Q: The target is heat shock protein Hsp15 from Geminicoccaceae, with this sequence: MNASELRLDKWLWHARFARSRDKAAALIQERKVRINGQLATKLHHRLRLGDVVVLNDPSAIRVMRVRGLGLRRGSATDAVELYETLAVETA

The starting minibinder has this sequence: MSEEELKEELKELIMGASGIIEMIKEAIEEGKKDSDKDKKQLRAFIRLLKRVLKLIEEVEEAIEEAQ

Here is the predicted structure of the unmutated complex.
Amino acid sequence: MNASELRLDKWLWHARFARSRDKAAALIQERKVRINGQLATKLHHRLRLGDVVVLNDPSAIRVMRVRGLGLRRGSATDAVELYETLAVETA
Amino acid sequence: MSEEELKEELKELIMGASGIIEMIKEAIEEGKKDSDKDKKQLRAFIRLLKRVLKLIEEVEEAIEEAQ
Repeated sequence: MNASELRLDKWLWHARFARSRDKAAALIQERKVRINGQLATKLHHRLRLGDVVVLNDPSAIRVMRVRGLGLRRGSATDAVELYETLAVETA
Repeated sequence: MSEEELKEELKELIMGASGIIEMIKEAIEEGKKDSDKDKKQLRAFIRLLKRVLKLIEEVEEAIEEAQ
């Protein structure tokens, strides 16, 4: 049975926007993540399918729809399936 | 794509634009005094916002055509 939500820090790690849970936490703490327009302030924010995430990452600023949560941190191929990029600006 | 699906995509793009606008406001407040890096970041946010606004326009036109 798949969960209907996942902690934001874990999702960032599953989707490979961070190499570790600590680096995922840093993104949130550094105000790099907005969900449905709102600043994400909690590592344990419950992210759901269909949420819109804006991520200010050093390599790119991404507007994404959450497509999947992932049972685990998988391969890079698995990671890209967890989101749909609506718009992106590369650095 | 149905009118209902297009309206949902419009809401998603608007939420994305809202997030980018808030990042721009924060960047202006933090980077007022600032470096070439802060100016480049602000320009990147603005370029992304323009791209999202154009997508919103395209979806709005599609909604009109579906009516």

A: All the structures and binding outcomes here are computed predictions, and none is measured in an experiment.

Q: The starting design is our template, meaning the best design so far. The first mutation is L to Q at position 13, in the binder's first helix, where leucine rests against the target's L86. True or false: this changes predicted binding very little.

A: False; predicted binding deteriorates sharply, so the template keeps L13. Q13 only grazes the target's L86. The likely reason is that a polar amide is a poor substitute in a hydrophobic contact between leucines.

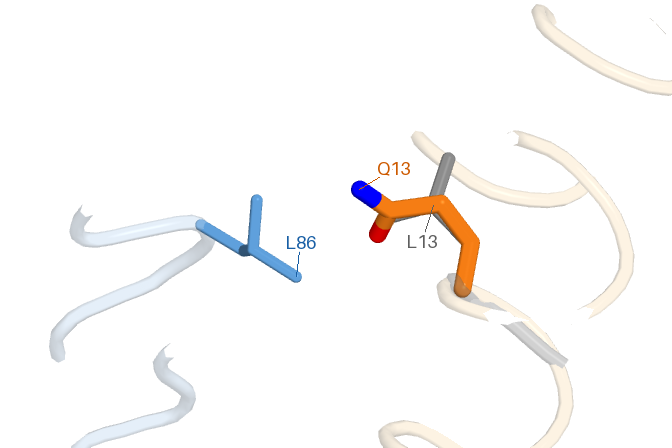
L to Q at position 13, with the old side chain in gray, the new one in orange and the target's L86 in blue. The close-ups each come from a single predicted structure, whose polar contacts are dashed; the text follows the consensus of the predictions, so the two can differ.

Q: In the binder's second helix, R47 lies against the target's E89 and forms a salt bridge with it. Is R to Y at position 47 enhancing, neutral or detrimental for predicted affinity?

A: Detrimental, and R47 stays. Y47 meets the target's A87 instead. Elsewhere, the binder's G19 backbone, I20 and K40 gain contacts with the target's R34, I61 and N56, respectively, while its L13 and F45 lose their packing. The missing charge pair probably matters, though these rearrangements may contribute.

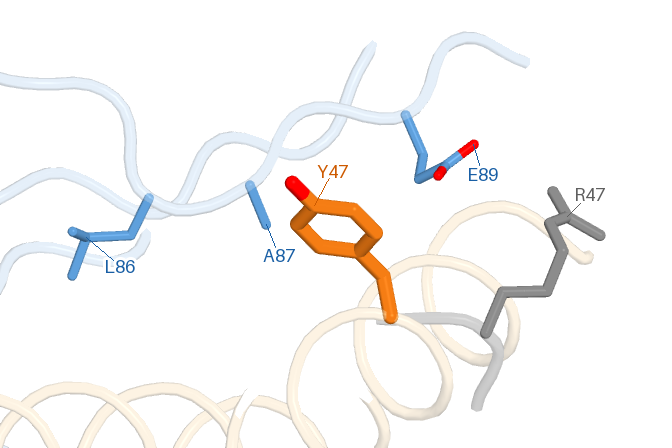
R to Y at position 47, with the old binder laid onto the new pose beside the target's L86, A87 and E89.

Q: M15, in the first helix, sits against the target's N36 and V52. Is it true, as my colleague thinks, that M to Q at position 15 weakens predicted binding?

A: Yes, by a large margin, so M15 remains. Q15 touches the same residues, and the binder's E26 even gains a salt bridge to the target's R34. The contacts alone do not explain the loss, but the target's V52 may favor a nonpolar neighbor.

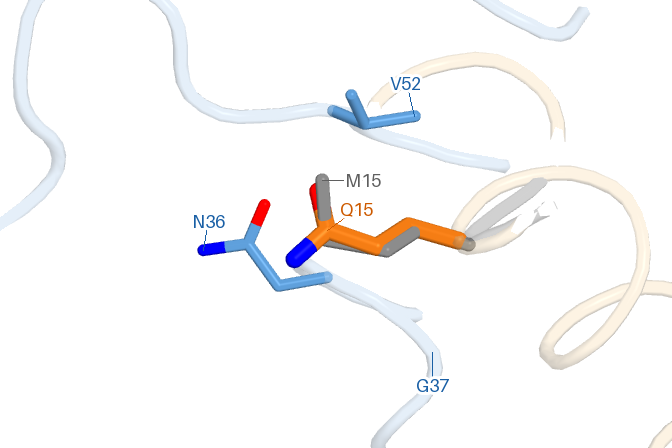
M to Q at position 15, beside the target's N36, G37 and V52.

Q: L48, in the second helix, nestles among the target's I61, A87, V88 and E89. How does L to G at position 48 look for binding?

A: Very poor in the prediction, and the template is unchanged. The variant has no reliable placement on the target, so its contacts cannot be described. Glycine presumably leaves a gap over this largely hydrophobic strand surface, and its flexibility may also loosen the helix.

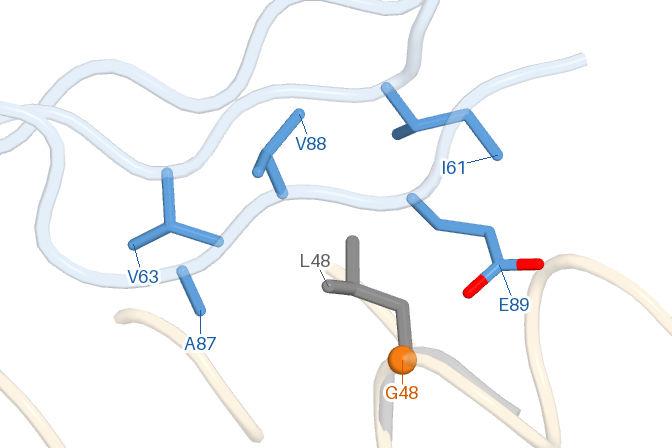
L to G at position 48, with the variant laid onto the template's pose beside the target's I61, V63, A87, V88 and E89.

Q: I20, in the first helix, contacts the target's V63. True or false: compared with the template, I to V at position 20 makes little difference.

A: False; modelled binding weakens, and I20 is retained. The binder shifts, bringing V20 against the target's V54 and I61. Its M23 gains the target's V33, and its K40 reaches the target's N56 and A60, but its F45 and R47 lose their packing. Even a small shortening here seems to reseat the helices less favorably.

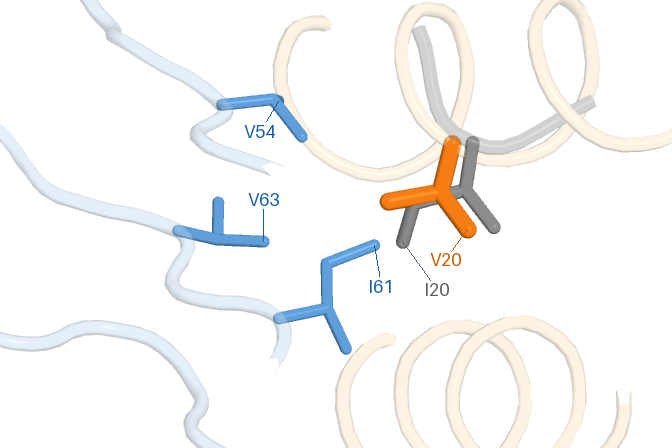
I to V at position 20, with the target's V54, I61 and V63.

Q: M23, also in the first helix, lies across the target's R34, V54 and N56. How would you classify M to E at position 23: enhancing, neutral or detrimental?

A: Strongly detrimental to predicted affinity, so M23 stays. No trustworthy bound arrangement emerges. Although glutamate might seem a good partner for the target's R34, it would also put a charge against the target's V54, where shedding water is probably costly.

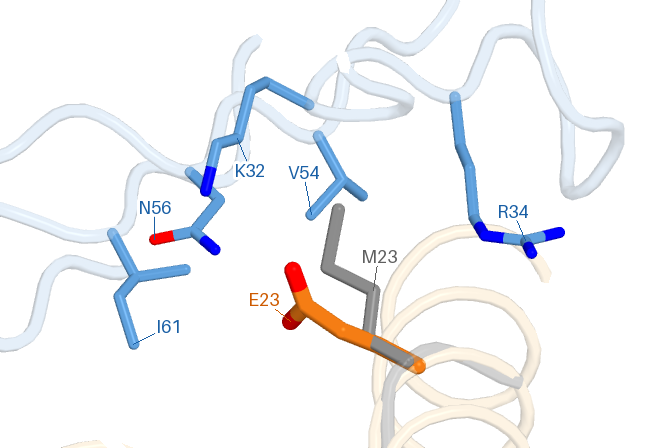
M to E at position 23, with the variant laid onto the template's pose beside the target's K32, R34, V54, N56 and I61.

Q: Back at the binder's M15, which touches the target's N36 and V52, my colleague expects weaker binding from M to S at position 15. Does the prediction agree?

A: Yes, the predicted loss is large, and methionine is kept. S15 still reaches the same partners, while the binder's E26 stops packing against the target's R31. Since both a short and a long polar replacement fare badly, methionine's hydrophobic character is probably what counts.

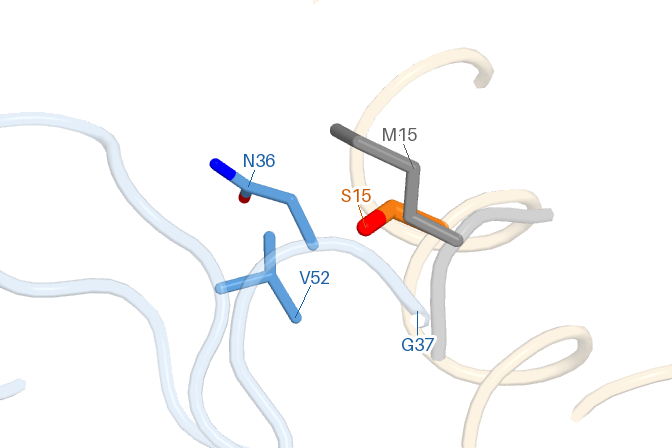
M to S at position 15, near the target's N36, G37 and V52.

Q: F45, in the second helix, leans on the target's N56 and I61. How does F to L at position 45 look?

A: Promising: predicted binding improves, and this variant becomes the template. L45 keeps the contact with the target's I61 and gives up the one with N56. Leucine may supply the useful hydrophobic contact while fitting more easily than a rigid ring beside the polar asparagine.

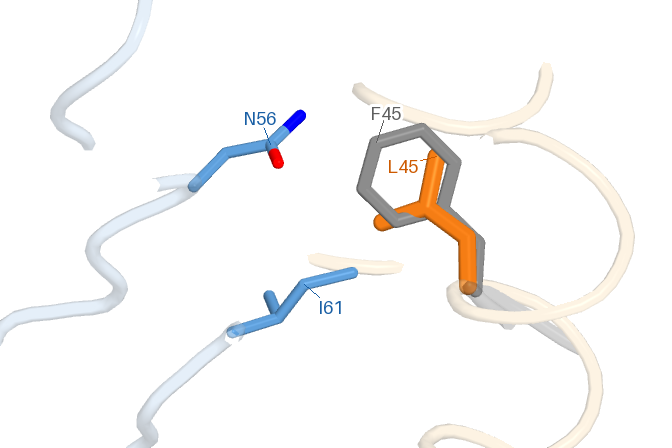
F to L at position 45, with the target's N56 and I61.

Q: The binder's L48 still sits among the target's I61, A87, V88 and E89. True or false: L to V at position 48 changes binding very little.

A: True, according to the prediction, so the template keeps L48. V48 holds the same partners. The binder's Q41 gains contacts with the target's D57 backbone and I61, and its A44 with the target's A91, while its M15 loses the target's V52. A smaller hydrophobic side chain apparently covers this patch adequately.

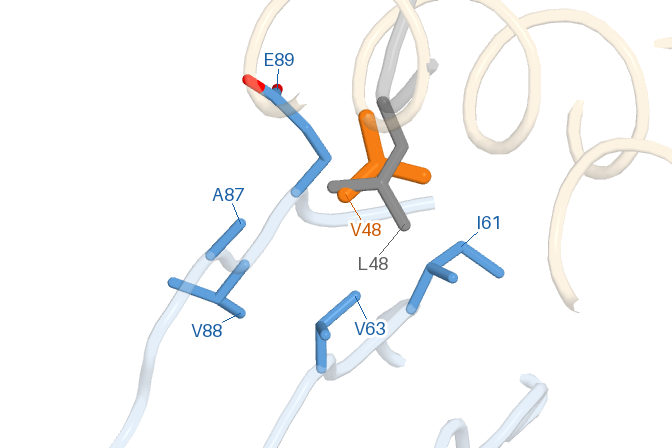
L to V at position 48, among the target's I61, V63, A87, V88 and E89.

Q: Take that same leucine, with the same target neighbors. Is L to K at position 48 enhancing, neutral or detrimental?

A: Severely detrimental in the prediction, and L48 stays. The binder cannot be placed with any certainty. Lysine probably brings a charge into a spot shielded from water. Together with glycine and valine, it suggests that this position needs nonpolar bulk, with some latitude in size.

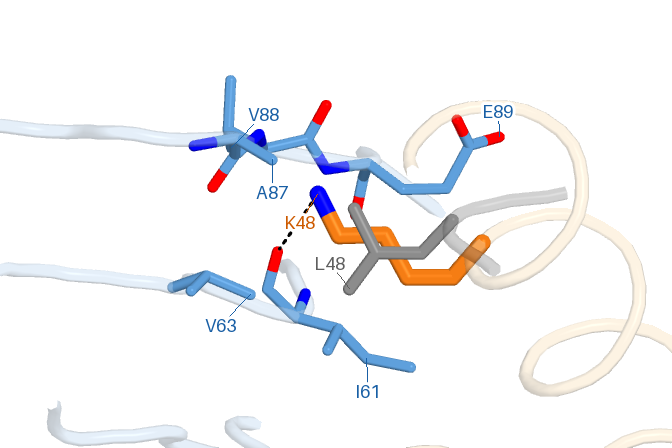
L to K at position 48, with the target's I61, V63, A87, V88 and E89.

Q: D36, in the second helix, has no consistent contact with the target. My colleague thinks D to P at position 36 gives poorer binding than the template. Is that so?

A: No, predicted binding is comparable, and the mutation is not carried forward. P36 has no lasting target partner either. Proline often disrupts helices, but may be tolerated here because it sits early in the helix and away from the interface.

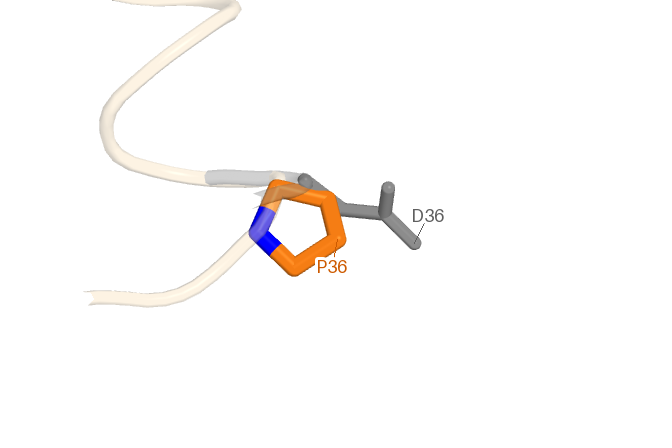
D to P at position 36, with no target residue close enough to be drawn.

Q: L55, further along the second helix, only brushes the target's L86 and A87. How does L to F at position 55 look for binding?

A: Poor; predicted binding falls steeply, so L55 remains. F55 makes fuller contact with the target's A87, which does not itself explain the decline. The ring may be too bulky or rigid for this edge of the interface.

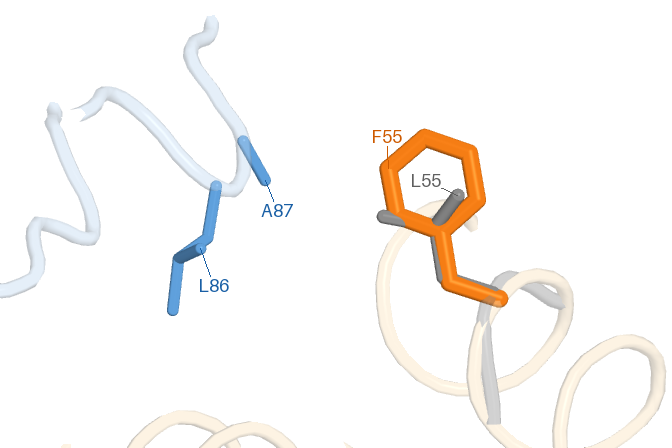
L to F at position 55, beside the target's L86 and A87.

Q: With L45 in the template, the binder's R47 still forms its salt bridge to the target's E89. True or false: in this background, R to Y at position 47 has little effect.

A: False; computed binding deteriorates again, and R47 is kept. This time Y47 stays against the target's E89, but it cannot form a salt bridge. The loss in both backgrounds suggests that arginine's positive charge matters beyond simple contact.

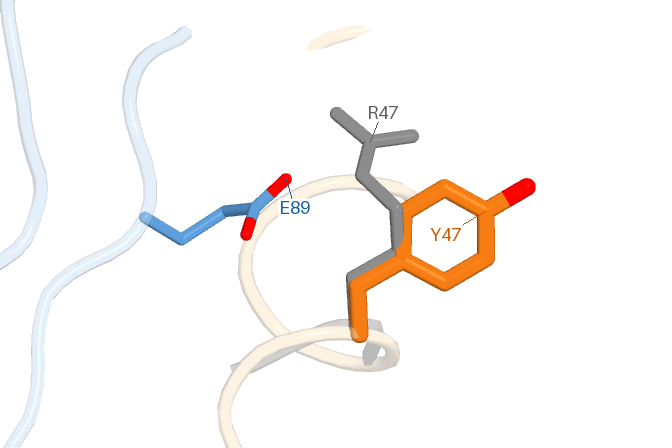
R to Y at position 47, next to the target's E89.

Q: A44, in the second helix, scarcely reaches the target's I61 and E89. Would you class A to M at position 44 as enhancing, neutral or detrimental?

A: Enhancing for predicted affinity, so the template now carries M44 alongside L45. M44 spreads over the target's A60, I61, E89, T90 and A91. The binder's K40 also meets the target's A91, and its Q41 hydrogen-bonds to the target's D57 backbone. The long, flexible side chain probably fills space that alanine leaves empty.

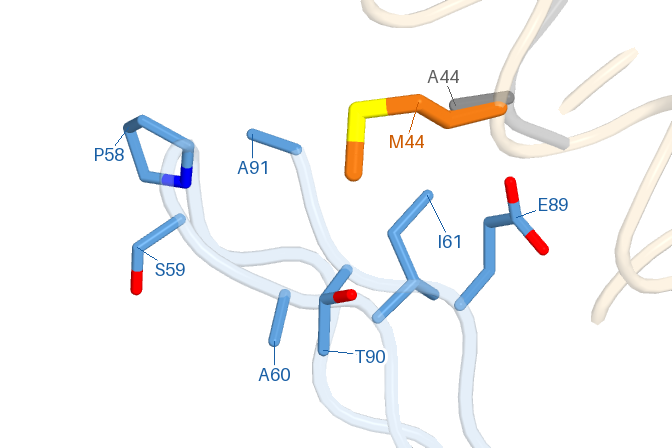
A to M at position 44, among the target's P58, S59, A60, I61, E89, T90 and A91.

Q: E12, in the first helix, touches the target's V52 and R65, forming a salt bridge with the arginine. Does E to D at position 12 weaken binding, as my colleague suspects?

A: No, modelled binding is about the same, and E12 stays. D12 preserves both the packing and the bridge. The binder's E9 also pairs with the target's R65, while its L13 and I20 settle against the target's L86 and V63, without a net benefit. Either length of acidic side chain seems to serve.

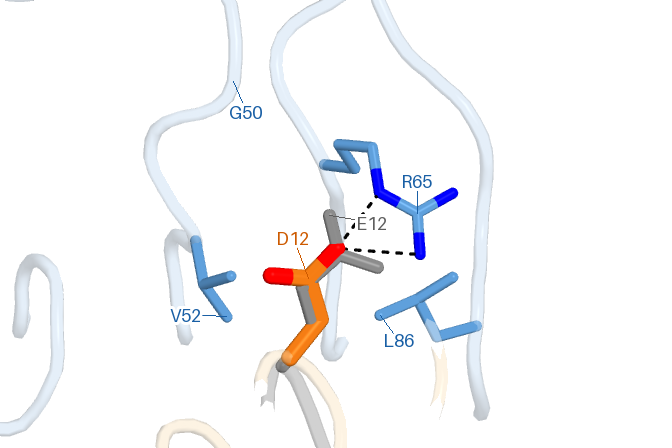
E to D at position 12, with the target's G50, V52, R65 and L86.

Q: E26, late in the first helix, rests against the target's R31 in a salt bridge. How does E to H at position 26 look?

A: Unfavorable; predicted binding declines, so E26 is retained. H26 still lies against the target's R31, but a hydrogen bond replaces the salt bridge. A mostly neutral histidine probably attracts arginine less than a carboxylate does.

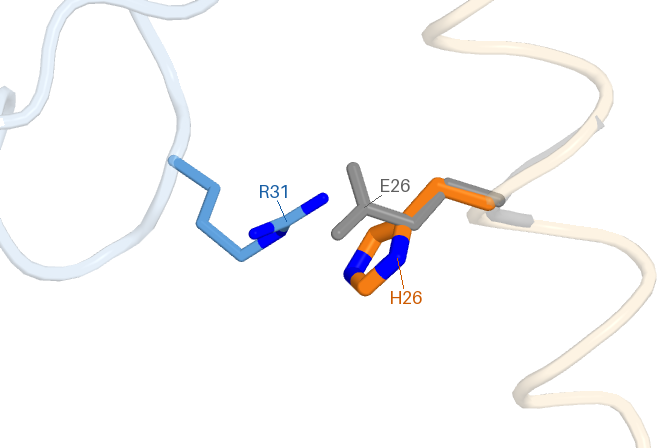
E to H at position 26, beside the target's R31.

Q: The binder's L55 makes only glancing contact with the target's L86 and A87. True or false: L to K at position 55 changes binding very little.

A: True; predicted binding is similar, and the template keeps L55. K55 skims the same residues just as lightly. A flexible lysine can probably turn its charge toward water, an escape that would not suit phenylalanine's hydrophobic ring.

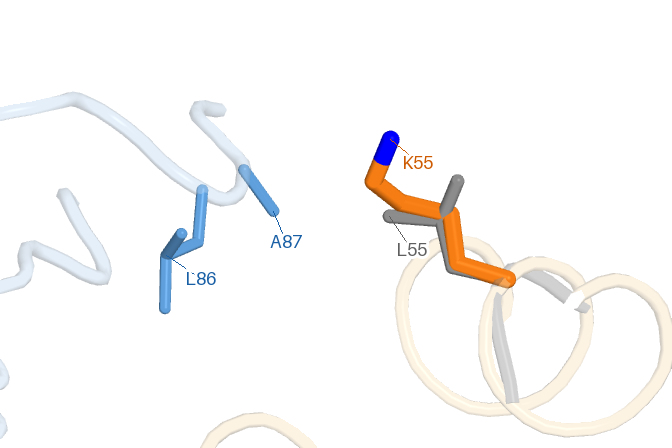
L to K at position 55, near the target's L86 and A87.

Q: E22, in the first helix, lies alongside the target's R34. Is E to D at position 22 enhancing, neutral or detrimental?

A: Neutral in the prediction, so E22 stays. D22 forms a salt bridge with the target's R34, as does the binder's E26, and the binder's I20 contacts the target's V63. These charge pairs may add little because water competes for them, though the contacts do not settle the question.

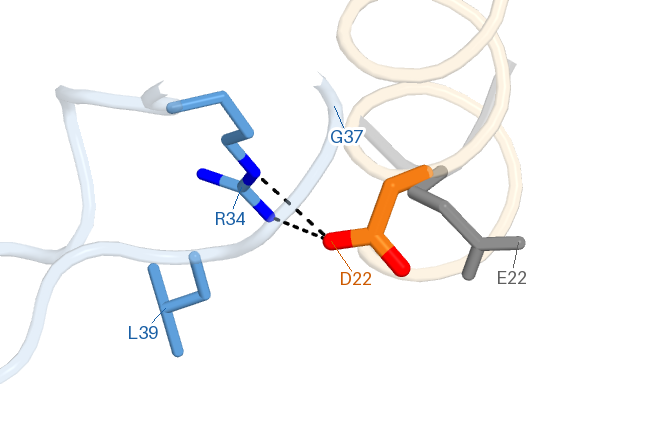
E to D at position 22, with the target's R34, G37 and L39.

Q: Which design comes out best overall?

A: The one combining F to L at position 45 with A to M at position 44. It is predicted to bind better than the starting design, and its interface is modelled with confidence.

Its sequence is: MSEEELKEELKELIMGASGIIEMIKEAIEEGKKDSDKDKKQLRMLIRLLKRVLKLIEEVEEAIEEAQ

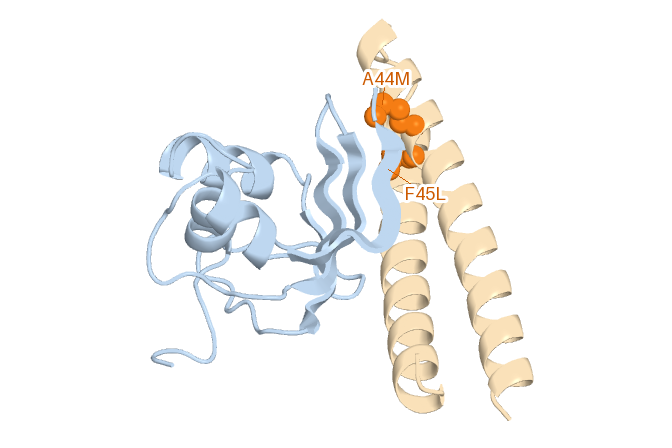
The whole final complex, with the target in pale blue, the binder in pale orange and the side chains that differ from the start as orange spheres.

Q: What does this target want from a binder?

A: The predictions favor hydrophobic side chains laid over the target's strands. On the binder's second helix, M44, L45 and L48 gather around the target's I61. Position 44 benefits from methionine's reach, position 45 prefers leucine to phenylalanine, and position 48 accepts leucine or valine. On the first helix, M15 and M23 cover the target's V52 and V54. The binder's L13 and I20 are also worth keeping, although their contacts come and go between models.

Around that core, the predictions favor complementary charges: an acid at position 12 for the target's R65, glutamate at position 26 for its R31, and arginine at position 47 for its E89. In the final model, the binder's R51 also engages the target's E89 and V88 backbone, and its Q41 hydrogen-bonds to the target's N56 and D57 backbone, though no variant tests either position. Positions 22 and 36 tolerate the replacements tried.

The predictions argue against polar replacements at positions 13 and 15, glutamate at 23, glycine or lysine at 48, a shorter side chain at 20, phenylalanine at 55, and giving up the charges at 26 and 47.